Side-chain substitutions in a minibinder against a regulator of nucleoside diphosphate kinase

Target, the regulator of nucleoside diphosphate kinase from Gammaproteobacteria: MQDLTHIPIFVKQSDFQVLSEFLKRNRSEAALDLQSEIDRADIVADSDYKNDFVCIDSTVTFIDLDSSAQTRVMLVMPWQANVTQLKISVLSPIGCALLGLQQGSEIEWPLLNGKVRRLSVLGIEIPDTSNQRSRVASVS

Starting binder, a helical protein of 74 residues: SYQELLKSFLKFLKKVEKIKNLEEFVKAVIKFFKELLKEGFSEEDIEELLNFFQMFKGKKEFEEFIKELKKQLQ

Predicted complex (target, then binder):
Amino acid sequence: MQDLTHIPIFVKQSDFQVLSEFLKRNRSEAALDLQSEIDRADIVADSDYKNDFVCIDSTVTFIDLDSSAQTRVMLVMPWQANVTQLKISVLSPIGCALLGLQQGSEIEWPLLNGKVRRLSVLGIEIPDTSNQRSRVASVS
Amino acid sequence: SYQELLKSFLKFLKKVEKIKNLEEFVKAVIKFFKELLKEGFSEEDIEELLNFFQMFKGKKEFEEFIKELKKQLQ
Repeated sequence: MQDLTHIPIFVKQSDFQVLSEFLKRNRSEAALDLQSEIDRADIVADSDYKNDFVCIDSTVTFIDLDSSAQTRVMLVMPWQANVTQLKISVLSPIGCALLGLQQGSEIEWPLLNGKVRRLSVLGIEIPDTSNQRSRVASVS
Repeated sequence: SYQELLKSFLKFLKKVEKIKNLEEFVKAVIKFFKELLKEGFSEEDIEELLNFFQMFKGKKEFEEFIKELKKQLQ
């Protein structure tokens, strides 16, 4: 579980508040791992955010540095997760690893065969306000 | 290619999203993997899909999935 040694991570203040409240109520092993990650993060005021590290609701493109395979996912809170739409929970292994990484950061990802894959954050996109206003929650 | 493999897998996952029983879900996954092998995909391609699946599942849920997968393949 030492896949993020010495990599700086950053958390937007609003995300830190939302995650901290969620983690008070969720004591799973994944939640404890996420708590550990955000506890070591540098907290960035929302007004200072420059679209330069992975946040909740970010769309992240990461690349396997060995194969050049690219994957594009959206990092979301657990209740918003949907694998078929590539919306990944911040509690998932990859979601926890991506949160707070700067663009260009590299992480090591363990494979099932015991080898390690190198992944890099290639791009970060924030939601457009028009896209952010999805009416899914208002449909009842 | 990886993108084609991933696209096929995501399409499969959507097709079976209503399956809530672990045994039934794993049975469907095995059938899908066997179809990929018949289409000329490799065992390495199957492993890549498992690594992808590991990224999104919680640790315990993935371990249960793998345990059931091994059980049905023995």

The site is largely hydrophobic. It includes target Phe62, Ile88, Trp109 and Leu111 on strands, Ile94 on a helix, and Val83, Thr84, Leu86 and Leu112 in loops, with polar contacts at Gln70, Thr71 and Arg117. The binder engages it mainly through helices 1 and 3. All structures and binding effects described here are computational predictions, not measurements. Each variant is compared with the parent, the best design up to that point.

Changing binder glutamate 48 to leucine leaves predicted engagement comparable to the parent's. In helix 3, Glu48 forms a salt bridge with target Arg117 but also lies near the like-charged Asp64. Leucine makes no lasting contact, so the lost attraction and relieved repulsion may cancel. The parent is kept.

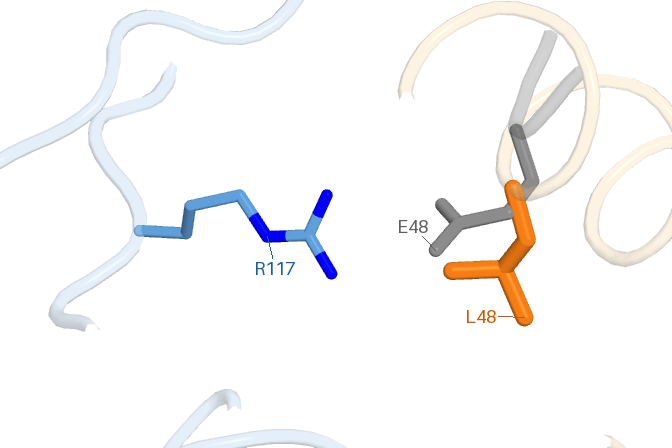
Glutamate 48 to leucine beside target Arg117, with the old side chain in gray, the new one in orange and target residues in blue. The close-ups each come from a single predicted structure, whose polar contacts are dashed; a bond that most other predictions lack is treated as absent in the text.

For the phenylalanine 52 to histidine variant, predicted binding weakens. The helix 3 phenylalanine rests against target Leu86, whereas the variant cannot be placed reliably. A smaller, more polar ring probably suits this leucine poorly.

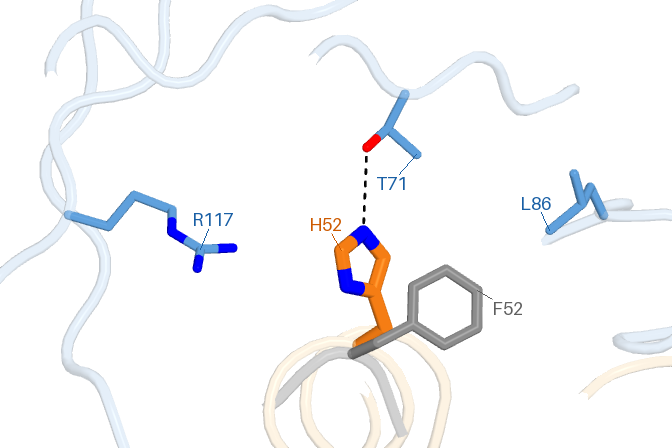
Phenylalanine 52 to histidine, with target Thr71, Leu86 and Arg117.

Carrying leucine 50 to methionine and phenylalanine 62 to leucine, the binder is impaired in modelled binding. Both original residues, from helices 3 and 4, contact target Leu112, and the variant's position is uncertain. Shape may matter here as well as hydrophobicity, although neither substitution can be blamed individually.

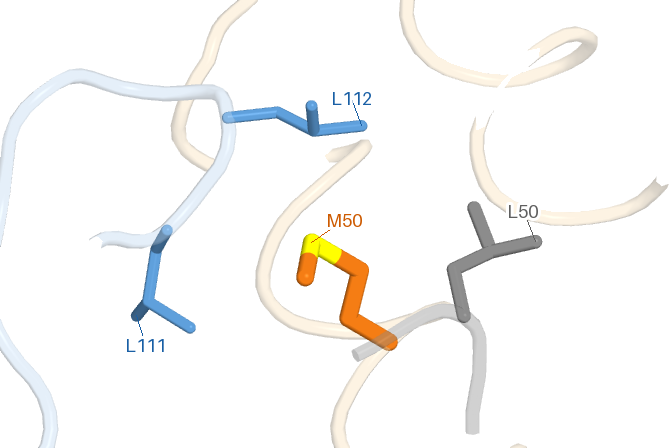
Leucine 50 to methionine near target Leu111 and Leu112.

Replacing leucine 13 with lysine sharply reduces predicted engagement. This helix 1 leucine only grazes target Val83 and Thr84, yet no dependable binding mode remains. A charge may be costly beside the valine, or may disturb the binder's own packing.

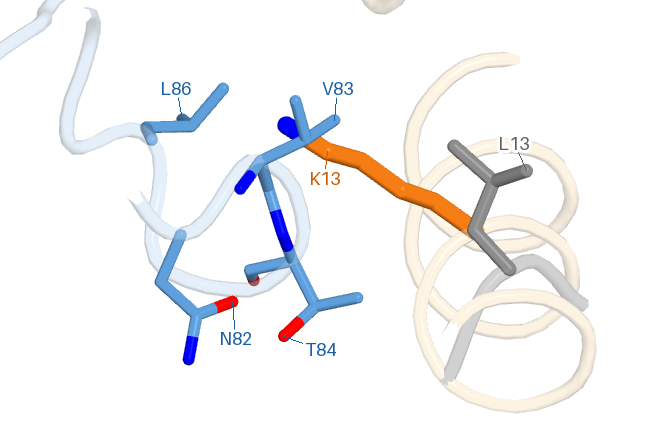
Leucine 13 to lysine, laid onto the parent's pose, with target Asn82, Val83, Thr84 and Leu86.

With lysine 57 to arginine and lysine 60 to arginine, computed binding strength holds steady. Loop residue 57 brushes target Pro93 before and after. In helix 4, Arg60 turns a faint contact with target Glu29 into a salt bridge, perhaps too exposed to add much. The parent is unchanged.

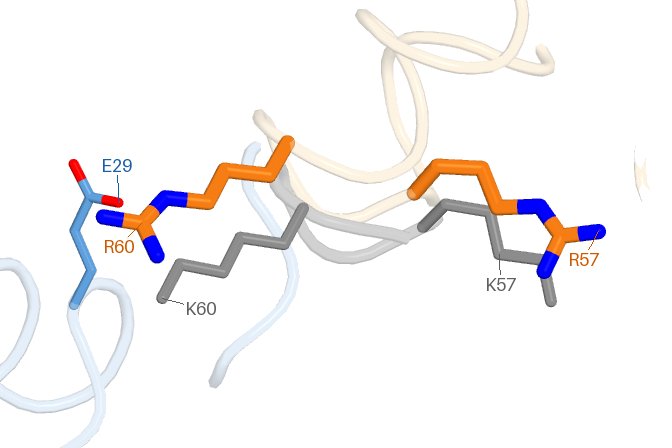
Lysine 60 to arginine and lysine 57 to arginine, with target Glu29.

A binder bearing leucine 10 to glutamine and phenylalanine 56 to glutamine is severely impaired in predicted binding. Leu10 in helix 1 meets target Leu86, and Phe56 in helix 3 covers target Val83 and Ile88. The variant has no well-defined placement, plausibly because polar amides gain few hydrogen bonds on this nonpolar surface.

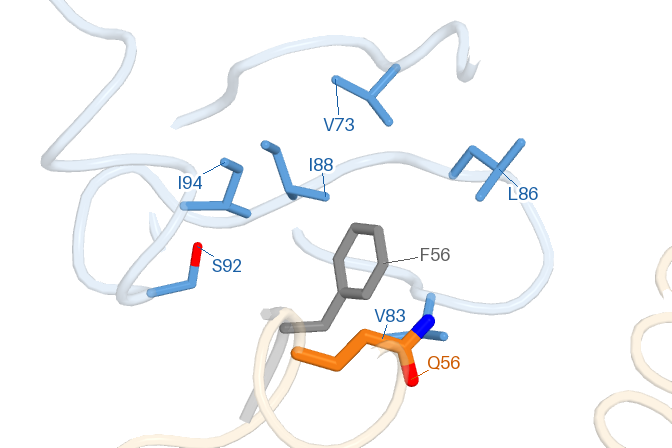
Phenylalanine 56 to glutamine, superposed on the parent's pose, with target Val73, Val83, Leu86, Ile88, Ser92 and Ile94.

Together, leucine 10 to isoleucine and methionine 55 to valine greatly reduce modelled engagement. Besides the Leu10 contact with target Leu86, the parent has Met55 of helix 3 nestled against target Phe62, Ile94 and Trp109, with a backbone hydrogen bond to Ile94. The variant docks unreliably. Valine probably lacks the reach, and both new residues are beta-branched and less favorable in helices, but their effects are not separated.

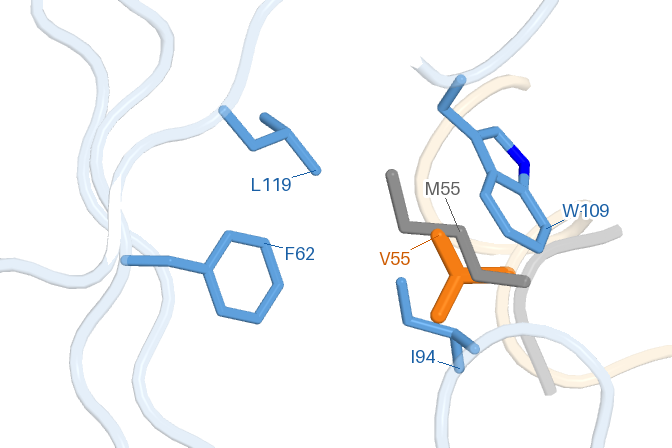
Methionine 55 to valine, with target Phe62, Ile94, Trp109 and Leu119.

For leucine 50 to glycine, the expected strength of binding falls. The side chain that lay against target Leu112 is gone, and the complex becomes uncertain. Glycine may also loosen helix 3.

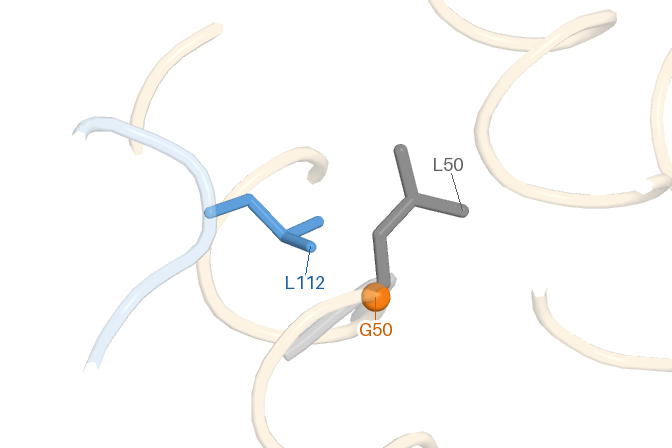
Leucine 50 to glycine, overlaid on the parent's pose, beside target Leu112.

Carrying glutamine 3 to glutamate and lysine 57 to asparagine, the binder is essentially unchanged in predicted binding. Residue 3 in helix 1 loses its hydrogen bond to the backbone of target Gln70, while residue 57 still skims target Pro93. That bond appears dispensable in this combination, and the parent stays.

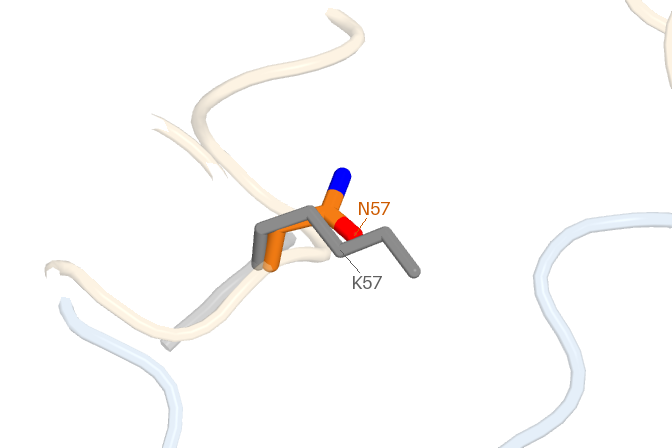
Lysine 57 to asparagine, with no target residue close enough to be drawn.

Phenylalanine 56 to isoleucine with lysine 59 to arginine improves predicted engagement. Ile56 keeps the contacts with target Val83 and Ile88, and Arg59 in helix 4 lightly touches target Glu29 and Asp33, where lysine had no persistent partner. A more compact fit, attraction to the acidic pair, or both could be responsible. This variant becomes the parent.

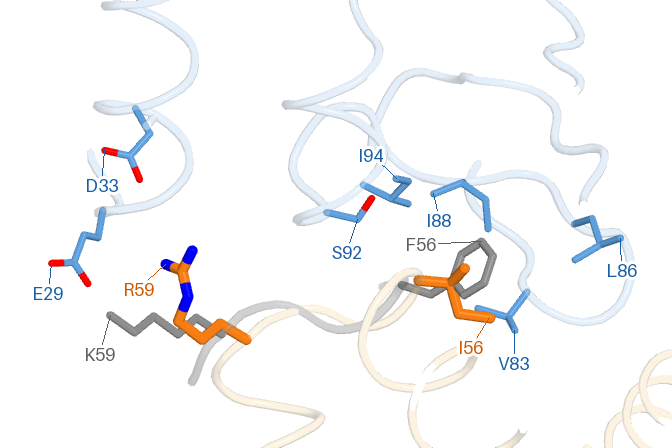
Phenylalanine 56 to isoleucine and lysine 59 to arginine, with target Glu29, Asp33, Val83, Leu86, Ile88, Ser92 and Ile94.

For the variant with leucine 13 to methionine and glutamine 54 to methionine, modelled binding strengthens. Met13 settles against target Val83, which leucine scarcely reached. In helix 3, Met54 contacts both target Leu111 and Leu112, whereas glutamine met only Leu112. The added nonpolar coverage seems to outweigh a contact lost between binder Phe52 and target Thr71. Both methionines are carried forward.

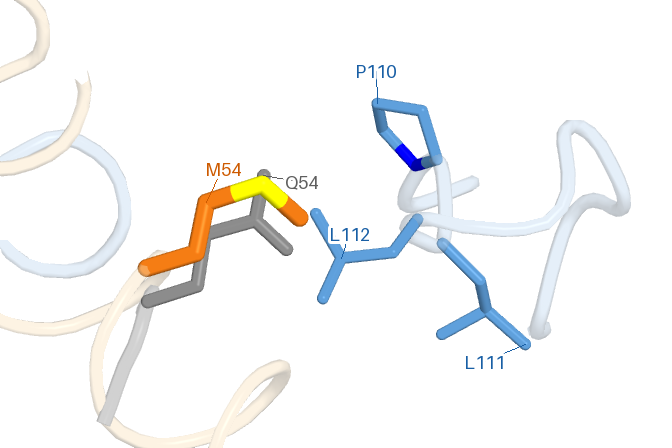
Glutamine 54 to methionine, with target Pro110, Leu111 and Leu112.

With valine 16 to alanine and isoleucine 56 to phenylalanine, the binder is heavily impaired in computed binding. Ile56 lay against target Val83 and Ile88, Val16 in helix 1 had no regular target contact, and the variant lacks a trustworthy pose. Since the starting binder accommodates Phe56, the ring may fit less well in this background, or alanine may weaken the binder's own packing.

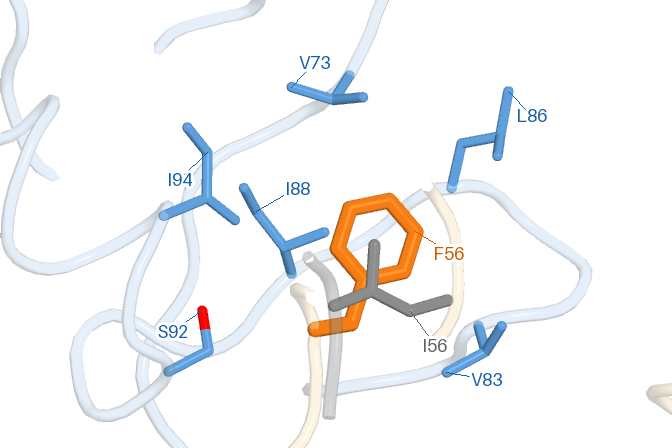
Isoleucine 56 to phenylalanine, with target Val73, Val83, Leu86, Ile88, Ser92 and Ile94.

Combining glutamate 47 to arginine with glutamate 48 to threonine strongly reduces predicted engagement. Helix 3 loses the light contact of Glu47 with target Leu112 and Asn113, and the salt bridge from Glu48 to target Arg117. Neither replacement finds a stable partner. The shift toward positive charge near Arg117 may contribute, since the bridge was earlier lost without evident cost.

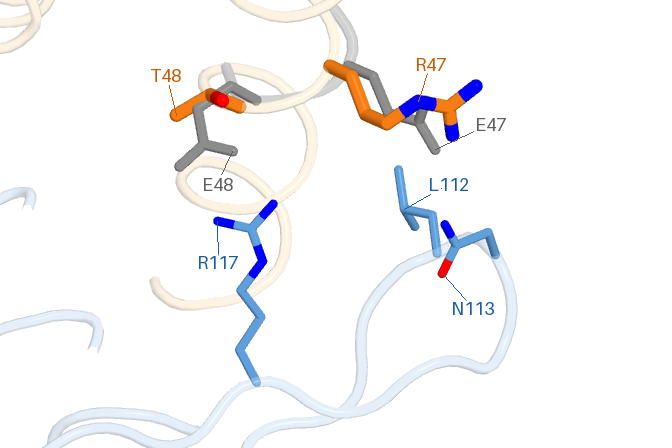
Glutamate 47 to arginine and glutamate 48 to threonine, with target Leu112, Asn113 and Arg117.

For glutamate 48 to aspartate, predicted binding strength declines. The shorter side chain keeps the charge but here misses the salt bridge to target Arg117. Leucine was tolerated in the starting binder, so aspartate's lower helix propensity may also matter.

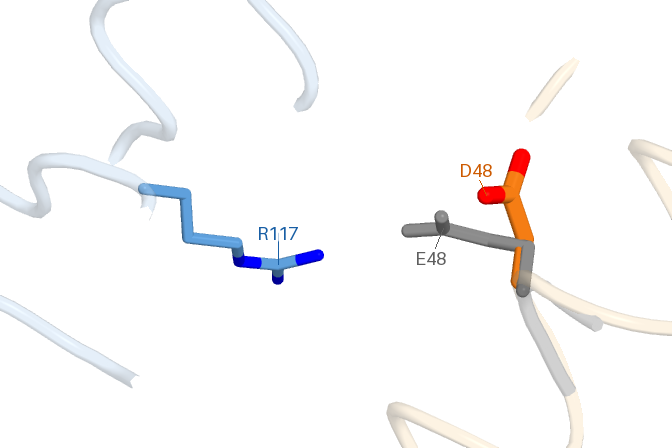
Glutamate 48 to aspartate beside target Arg117.

Carrying isoleucine 56 to leucine, the binder is far poorer in modelled binding. Packing against target Val83 and Ile88 gives way to an unresolved placement. The two side chains are isomers, which suggests sensitivity to shape, though the contacts do not show why leucine fails where phenylalanine initially fitted.

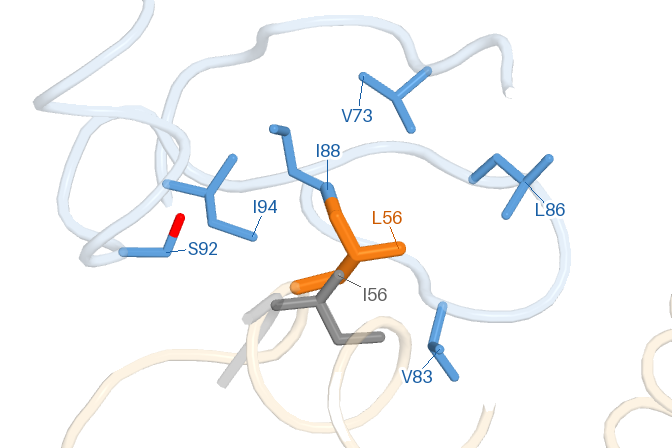
Isoleucine 56 to leucine, with target Val73, Val83, Leu86, Ile88, Ser92 and Ile94.

Glutamine 3 to glutamate paired with glutamate 47 to leucine lowers computed engagement. The hydrogen bond to the target Gln70 backbone disappears, as does the slight contact with target Leu112 and Asn113. Glu3 was tolerated earlier, which points toward position 47 without isolating it.

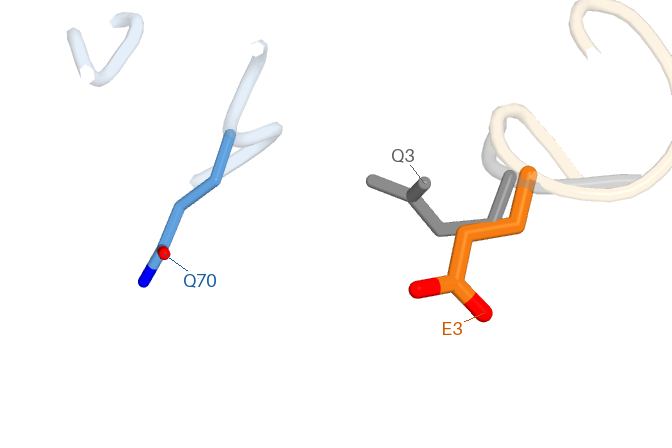
Glutamine 3 to glutamate near target Gln70.

For lysine 57 to methionine, expected binding grows stronger. Lysine skirts target Val83, Ser92 and Pro93, and methionine brushes only Pro93, while binder Leu10 gains contact with target Thr84. The local contacts do not explain the gain, though a slight reseating of the binder might. Met57 joins the parent.

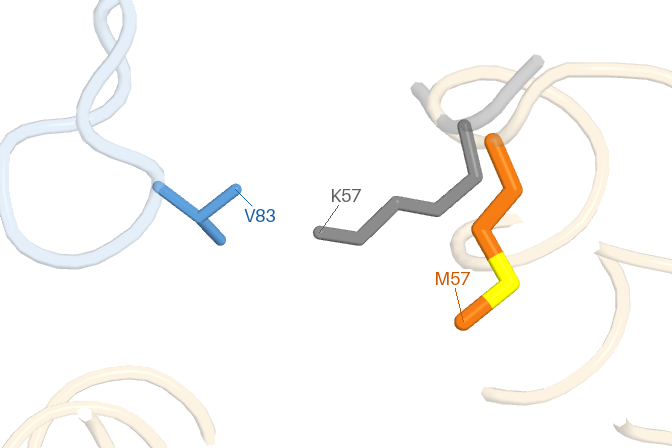
Lysine 57 to methionine, with target Val83.

Bearing glutamate 48 to aspartate and glycine 58 to valine, the binder is about level with the parent in predicted binding. This time Asp48 retains the salt bridge to target Arg117, and Val58 in the loop reaches target Leu91, where glycine had no sustained contact. Binder Phe52 regains target Thr71, but binder Leu50 leaves target Leu112. These changes may offset one another, and neither substitution is kept.

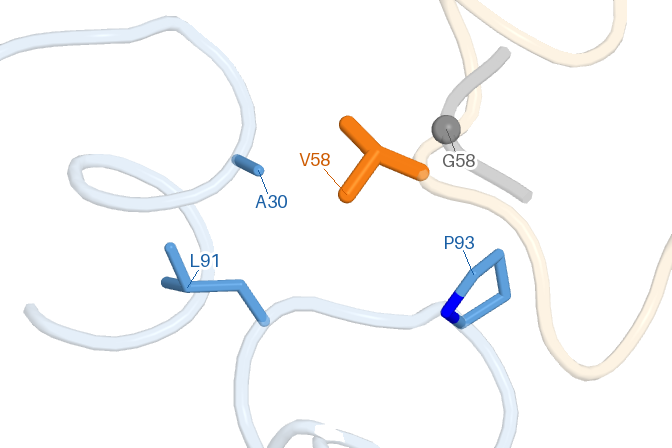
Glycine 58 to valine, with target Ala30, Leu91 and Pro93.

The best design overall carries Met13, Met54, Ile56, Met57 and Arg59. It is predicted to bind far better than the starting binder, with a confidently modelled interface.

Final sequence: SYQELLKSFLKFMKKVEKIKNLEEFVKAVIKFFKELLKEGFSEEDIEELLNFFMMIMGRKEFEEFIKELKKQLQ

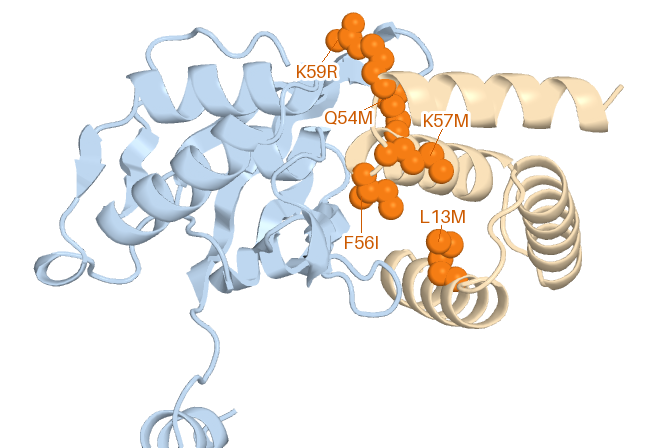
The final complex, with the target in pale blue, the binder in pale orange and side chains that differ from the start as orange spheres.

The predictions favor a closely fitted hydrophobic face on binder helices 1 and 3. Met55 spans target Phe62, Ile94 and Trp109, and Ile56 fits target Val83 and Ile88. Binder Phe9, Leu10, Met13 and Phe52 cover the target loop containing Val83, Thr84 and Leu86, while binder Leu50, Met54 and Phe62 surround target Leu112, whose backbone hydrogen-bonds to binder Asn51. At the margins, the models favor methionine at binder position 57, retaining the glutamates at 47 and 48, and possibly arginine at 59, whereas an extra salt bridge from position 60 brings no clear gain. They disfavor lysine at 13, histidine at 52, glycine at 50, leucine at 56, and combinations that make the central binder residues polar or shorten Met55.